# Substitutions in a minibinder against a bacterial DUF1643 domain-containing protein

Target sequence: MRPPNATMTITCFSMCNKYRYFLERSWSSGNGHLCWILLNPSTADAQVDDPTIRRCIRFAQRWGYAGMQVVNLFAYRSTDPGQLRAVGDPVGPDNNRFILQAARECDKVVLGWGNHGSLHARDASVLDLLHRAEIIPHVLGLTRRNAPKHPLYLKGDITPYPFPK

Starting binder: RRDDPFVRLDVTWRVRDRRGEEREYRASFEYAGDEAPRITFKGGIDFEDVAANPAALATNDALLDATEDLYRR

Computed backbone of the complex, before any changes:
Amino acid sequence: MRPPNATMTITCFSMCNKYRYFLERSWSSGNGHLCWILLNPSTADAQVDDPTIRRCIRFAQRWGYAGMQVVNLFAYRSTDPGQLRAVGDPVGPDNNRFILQAARECDKVVLGWGNHGSLHARDASVLDLLHRAEIIPHVLGLTRRNAPKHPLYLKGDITPYPFPK
Amino acid sequence: RRDDPFVRLDVTWRVRDRRGEEREYRASFEYAGDEAPRITFKGGIDFEDVAANPAALATNDALLDATEDLYRR
């Protein structure tokens, strides 16, 4: 239960600091929360929103939400998605638990992990997780490879639509 | 429980009082198993402010409840 009359920033890390399982941002106006499922977190300071997080906030605010949670296909913290191939466990031991928790707590789930989401068939694994939980995800569009488009590169007047099956 | 994650939640919250003044509070919550979390208050929080300030106290209680829900689910 979140404090009333407060804006909140929450970031959940593994104790070893290699993984960021989720972040949450809340603001004072709007209703409900939006869940973003992206590719992986950056190593940028948790106190400073990077361009992707700022974009996600603007979309969530435009769509009328009071906050958002961001989870990732891979919880491993890296500024270079290419590093995910070199890591022994880029997903993280608790990541599925936090993905499912965020998806259940939020009013809508929007996918934005891009073409790299197919690494280790992770996109398929997470889609199956959502399907078994009876959660219908949404997208802002699909790449030519049919991957959910990342929010950073999209125009601000876009609206999410259900991602089939 | 043995499958509970060992995680750290870094939380910043800003509370605007009835006079429009904004205060910022920071805390770190470390969870290990089903034990109560270890809480460390950081920058911008005076112990007496937390104990004597109704807005800070209410915010702290609500935050504690929210973080415990993460481990009970």

All structures and binding effects here are computed predictions, not measurements.

## Leu70→Ser

With Leu70→Ser installed, the binder is predicted to be weaker. Leu70, in the binder's second helix, rests against target Phe22. The mutant has no reliable pose, perhaps because small, polar serine cannot cover that ring.

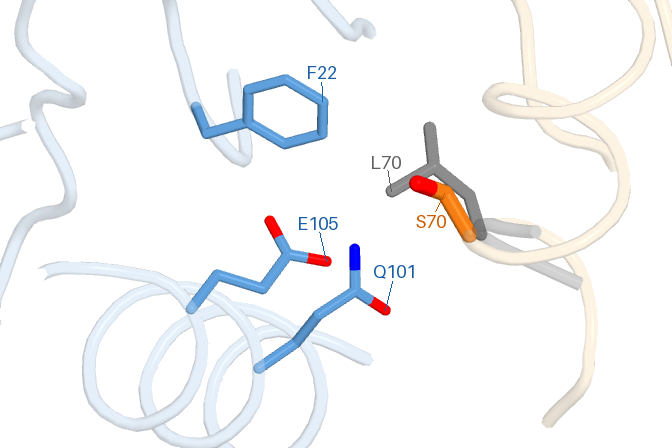
Leu70→Ser overlaid on the earlier pose, with the old side chain gray, the new one orange, and target Phe22, Gln101 and Glu105 blue. Here and below, any dashes link polar atoms that lie close in one sampled model; only those that persist from model to model count as bonds in the text.

## Asp3→Thr, Phe6→Met and Glu30→Asp

This mutant is predicted to bind about as well as the start, which remains the parent sequence. The pose shifts, and binder position 6 loses its packing and backbone hydrogen bond with target Met15. Asp30 still meets that methionine, while Thr3 grazes target Arg97.

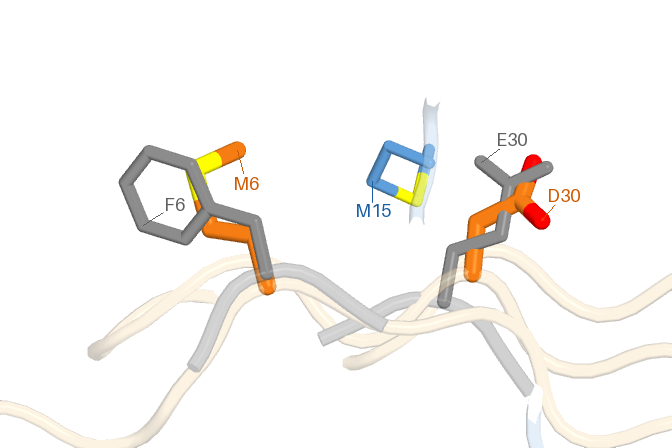
Phe6→Met and Glu30→Asp beside target Met15.

## Leu9→Pro

Predicted affinity falls sharply with Leu9→Pro. Leu9 touches target Cys12 and Phe22 from the binder's first strand, which pairs with a target strand. Proline lacks a backbone NH and probably distorts the binder strand; no convincing complex emerges.

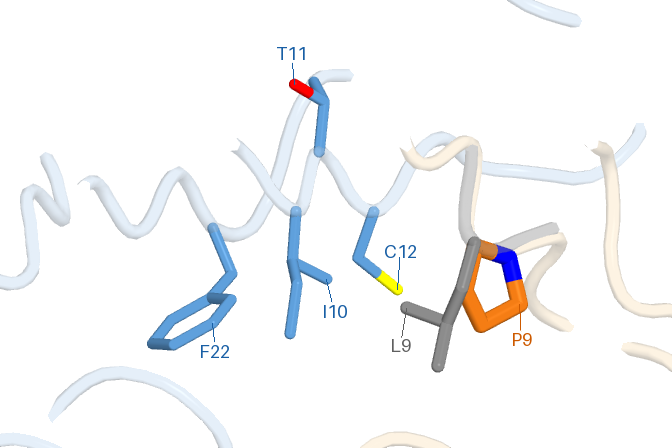
Leu9→Pro with target Ile10, Thr11, Cys12 and Phe22.

## Leu9→Phe

With Leu9→Phe installed, the binder is expected to be far stronger. Phenylalanine keeps the contact with target Cys12 and trades Phe22 for Ile10 and Phe98, while binder Leu63 also reaches Ile10. The ring seems to fill this hydrophobic patch better. This becomes the parent sequence.

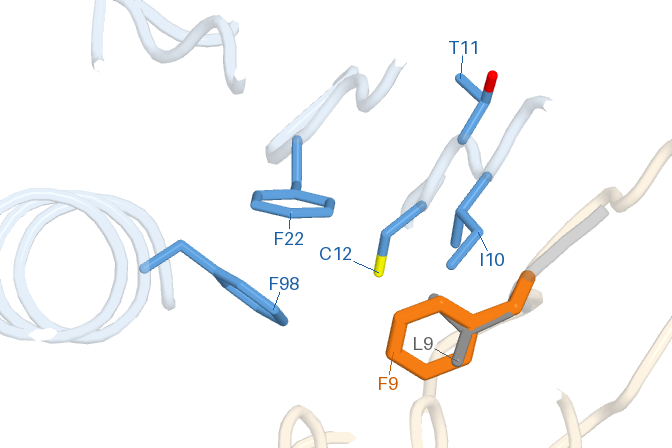
Leu9→Phe among target Ile10, Cys12, Phe22 and Phe98.

## Glu22→Leu

The Glu22→Leu mutant is predicted to bind about as well as the parent sequence and is set aside. Neither residue at this second-strand position steadily touches the target, though binder Val15 picks up target Ala6.

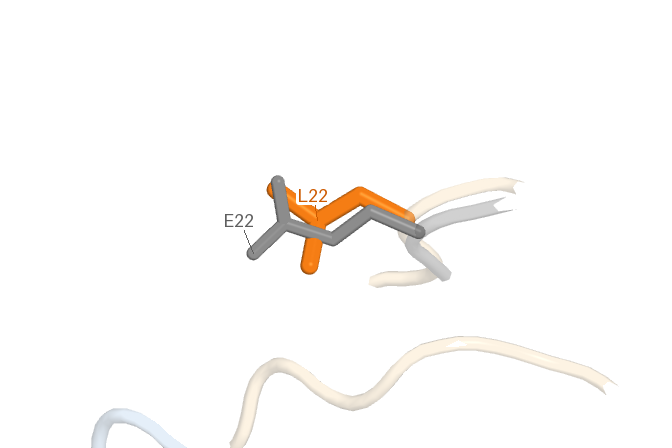
Glu22→Leu, with no target residue nearby.

## Trp13→Met, Leu70→Gln and Arg73→Gln

Modelled affinity drops far below that of the parent sequence. Met13 lies against target Pro3, Ala6 and Met8, Gln70 adds a hydrogen bond to target Glu105, and Gln73 stays on target Gln101. However, binder Ala62 and Leu63 lose target Pro3 and Ile10, respectively, and that helix packing may be worth more.

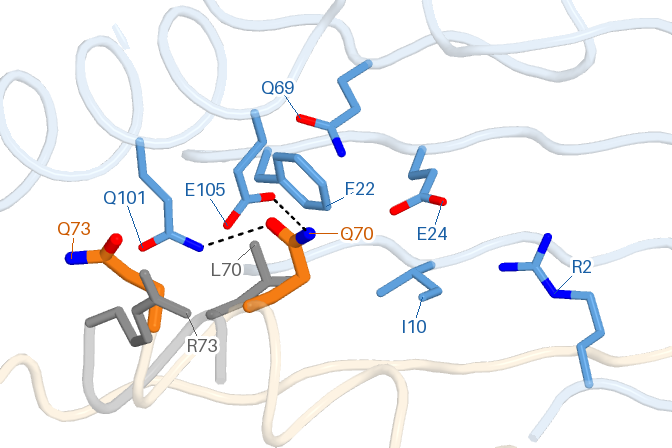
Leu70→Gln and Arg73→Gln near target Phe22, Gln101 and Glu105.

## Glu30→Trp, Leu70→Asn and Arg73→Val

With these installed, the binder is predicted to be far weaker. Trp30 settles on target Met15, but the pose shifts and positions 70 and 73 release target Phe22, Arg97 and Gln101. Binder Phe9 also loses target Phe98. No single substitution can be blamed.

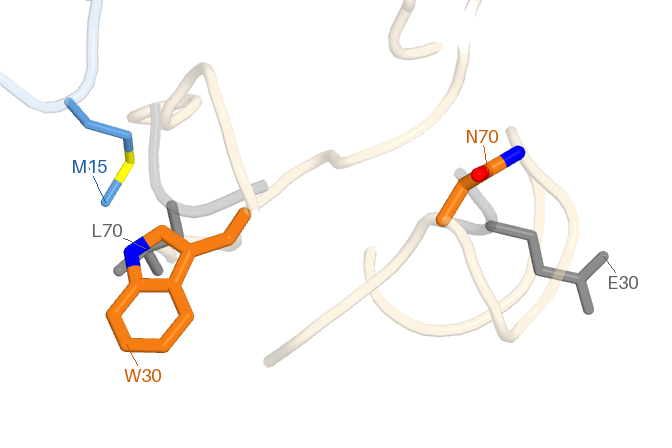
Leu70→Asn and Glu30→Trp with target Met15, the old binder overlaid on the new pose.

## Asn60→Phe

The Asn60→Phe mutant binds about equally well in the prediction and is not kept. Neither side chain at this helix position engages the target, although neighbouring Thr59 gains contact with target Met8.

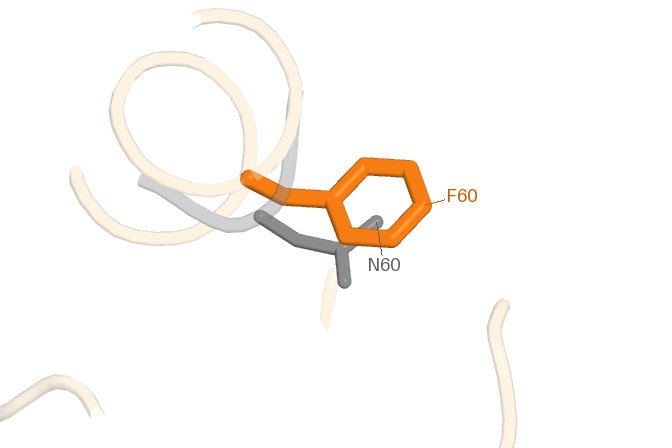
Asn60→Phe, with no target residue nearby.

## Leu70→Ser in the Phe9 background

Predicted affinity is roughly retained, and the parent sequence stays. Ser70 gives up target Phe22 but keeps backbone hydrogen bonds to Arg97 and Gln101, and its side chain bonds to Gln101. Binder Phe9 switches from target Phe98 to Phe22, which may explain why serine is tolerated now but costly alongside Leu9.

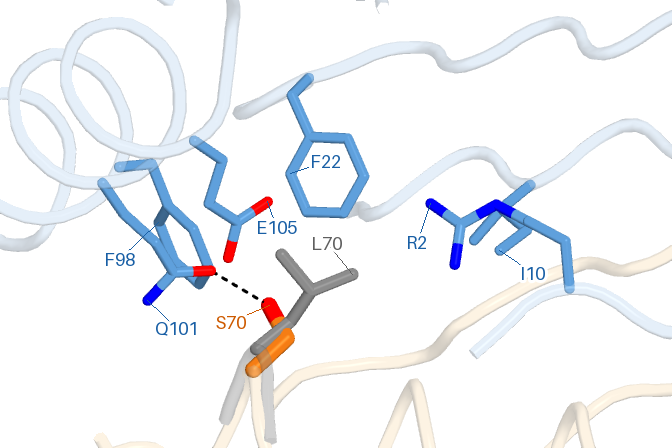
Leu70→Ser near target Phe22, Phe98 and Gln101.

## Phe9→Trp and Arg73→Tyr

With this pair installed, the binder is expected to be weaker. Trp9 adds target Phe22 to its contacts as binder Leu70 moves from that ring to target Phe98. Position 73 exchanges target Gln101 for Arg97. Tryptophan may crowd the helix, but tyrosine could also be responsible.

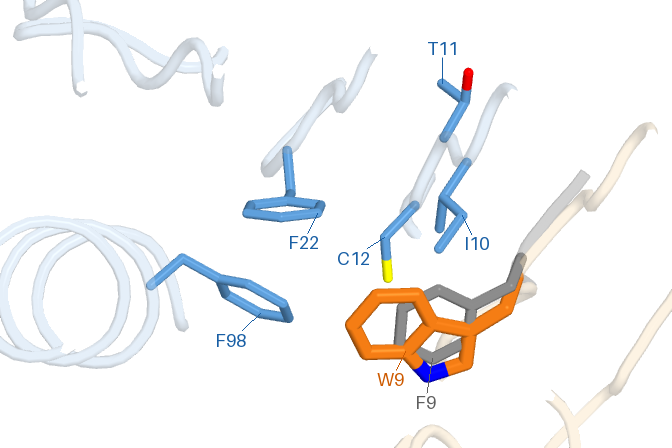
Phe9→Trp among target Ile10, Cys12, Phe22 and Phe98.

## Pro5→His, Phe9→Gln and Asp10→Thr

This mutant is predicted to bind far worse and cannot be placed reliably. In the parent sequence, Pro5 leans on target Asp94 and Arg97, and Asp10 pairs with target Thr11 and touches Phe13. Putting polar glutamine into the hydrophobic site of Phe9 is a plausible cause, though not an isolated one.

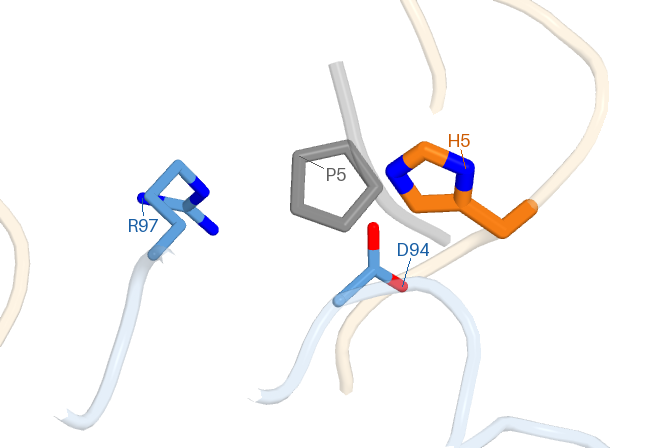
Pro5→His overlaid on the earlier pose, beside target Asp94 and Arg97.

## Arg8→Met and Leu63→Pro

Computed affinity is greatly diminished, with no dependable pose. Arg8 lies on target Phe13 and hydrogen-bonds to Asn17, while Leu63 covers target Met8 and Ile10. Methionine cannot donate that side-chain bond, and proline likely disrupts the helix.

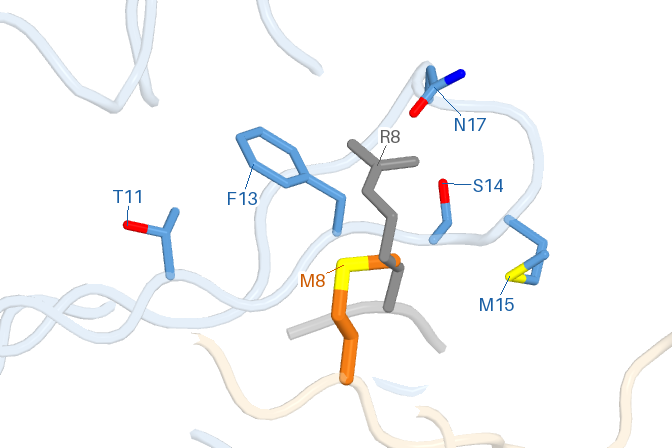
Arg8→Met overlaid on the earlier pose, near target Phe13 and Asn17.

## Asp4→His, Glu22→Leu and Ala66→Arg

With these installed, the binder is predicted to be far stronger, and it becomes the parent sequence. Ala66 only skims the target's N-terminus, whereas Arg66 lies along target Ile10 and forms salt bridges with Glu24 and Glu105. A long, positively tipped side chain suits this mix of hydrophobic and acidic surface.

Binder Thr67 also gains target Ile10, and His4 brushes target Arg97. Leu22 makes no steady contact and is neutral alone, but the contributions of His4 and Arg66 are not separated.

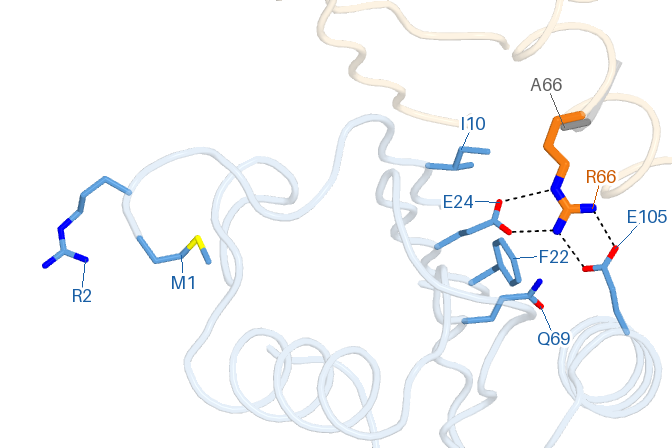
Ala66→Arg with target Ile10, Glu24 and Glu105.

## Phe6→Pro and Arg73→Ser

This mutant is predicted to bind better, and both substitutions carry forward. Ser73 replaces a salt bridge to target Glu105 with a hydrogen bond to Gln101 and a backbone one to Arg97. Pro6 loses phenylalanine's backbone bond and most of its contact with target Met15, but may stiffen the binder loop. Either could account for the gain.

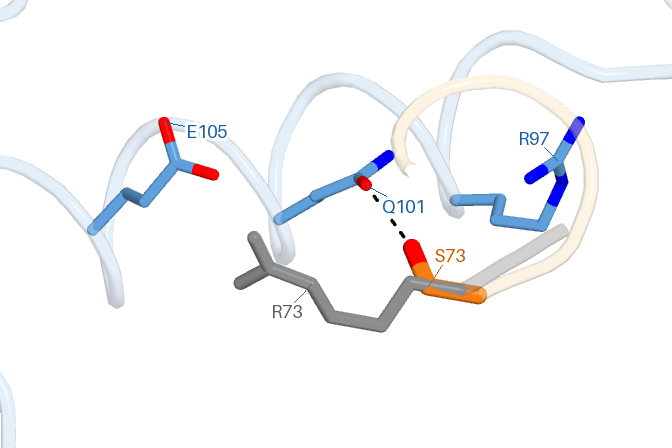
Arg73→Ser beside target Arg97, Gln101 and Glu105.

## Glu30→Arg

Modelled affinity holds about level, so the parent sequence stays. Both side chains lie against target Met15, suggesting that charge matters little at this second-strand position.

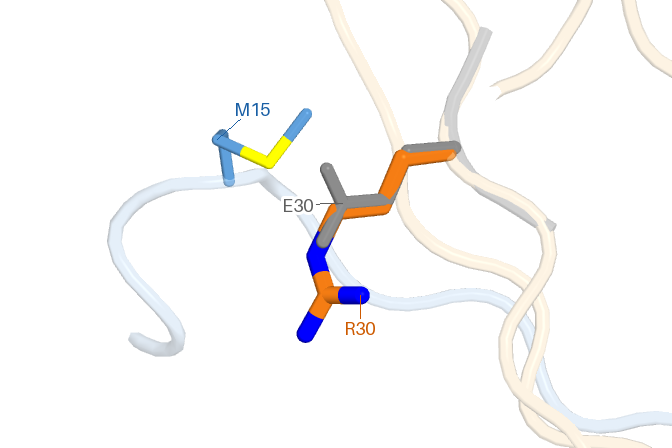
Glu30→Arg beside target Met15.

## Leu63→Gln and Tyr71→Asn

With this pair installed, the binder is expected to be far weaker. In a shifted pose, Gln63 leaves target Met8 and Ile10 for Phe22 and a hydrogen bond to Glu105. Binder Asn71 and His4 both lose target Arg97. The new polar contact apparently cannot repay the lost interactions.

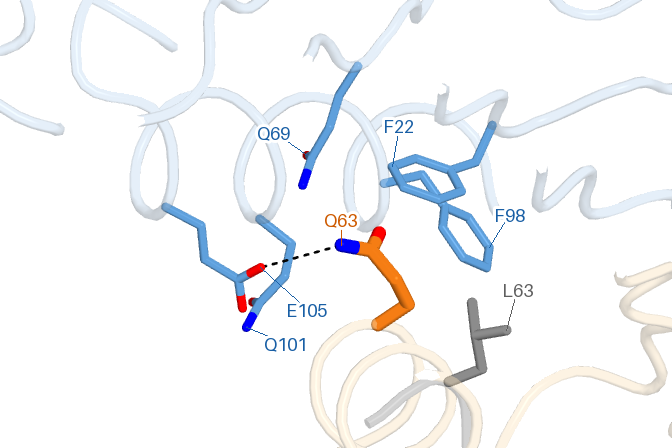
Leu63→Gln near target Phe22 and Glu105, the old binder overlaid on the new pose.

## Glu30→Met

The Glu30→Met mutant is predicted to bind about as well and is not kept. Methionine only grazes target Met15, so the closer packing of glutamate seems dispensable.

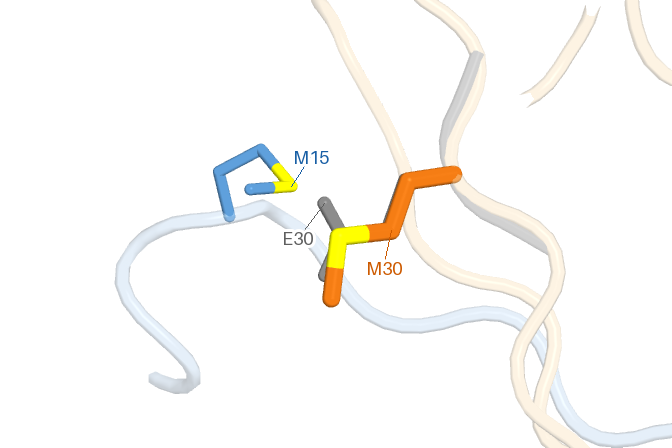
Glu30→Met beside target Met15.

## Asp69→Glu and Ser73→Arg

Predicted affinity is about unchanged, and the parent sequence stays. Position 69 still holds a negative charge near target Glu105. Arg73 loses serine's hydrogen bonds to target Arg97 and Gln101, hinting that they are not essential.

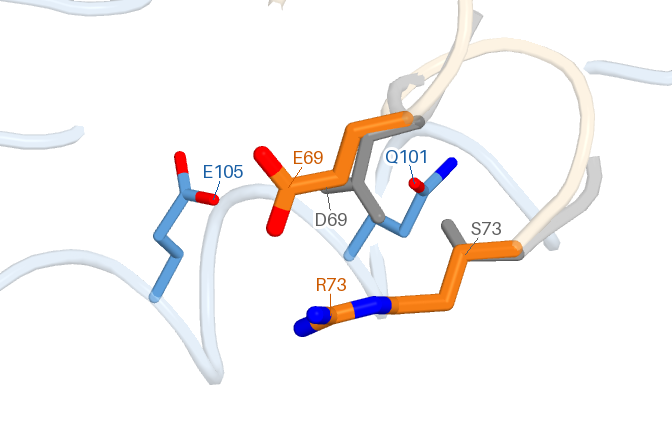
Ser73→Arg and Asp69→Glu near target Gln101 and Glu105.

## What this target wants

The best design carries Asp4→His, Phe6→Pro, Leu9→Phe, Glu22→Leu, Ala66→Arg and Arg73→Ser. It has a confidently modelled interface and is predicted to bind far better than the start.

Final binder: RRDHPPVRFDVTWRVRDRRGELREYRASFEYAGDEAPRITFKGGIDFEDVAANPAALATNDALLDRTEDLYRS

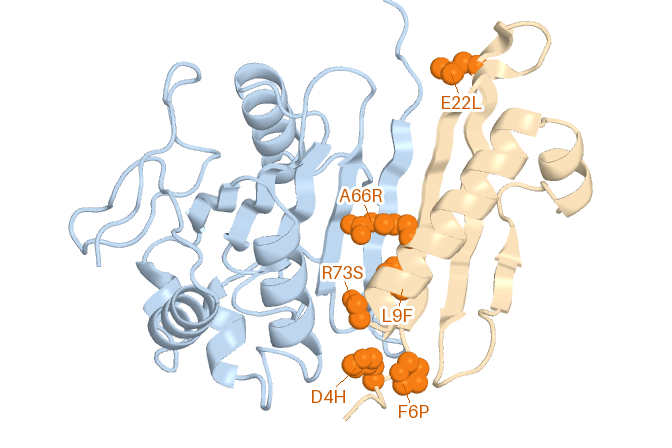
The final complex, with the target pale blue, the binder pale orange and substituted side chains as orange spheres.

The predictions favor an intact binder strand whose residues 8, 10, 12 and 14 pair, backbone to backbone, with target Phe13, Thr11, Thr9 and Thr7. The clearest side-chain preference is phenylalanine at binder position 9, against target Ile10 and Cys12.

On the binder helix, combined substitutions point to hydrophobic Leu63 over target Met8 and Ile10, and long, positive Arg66 reaching target Glu24 and Glu105. Leu70 covers target Phe22, though serine is tolerated alongside Phe9. Binder positions 22, 30 and 60 accept the single substitutions tried.

The predictions argue against proline within the binding strand or helix, and against polar replacements at positions 9 and 63, although only Leu9→Pro is tested alone among these.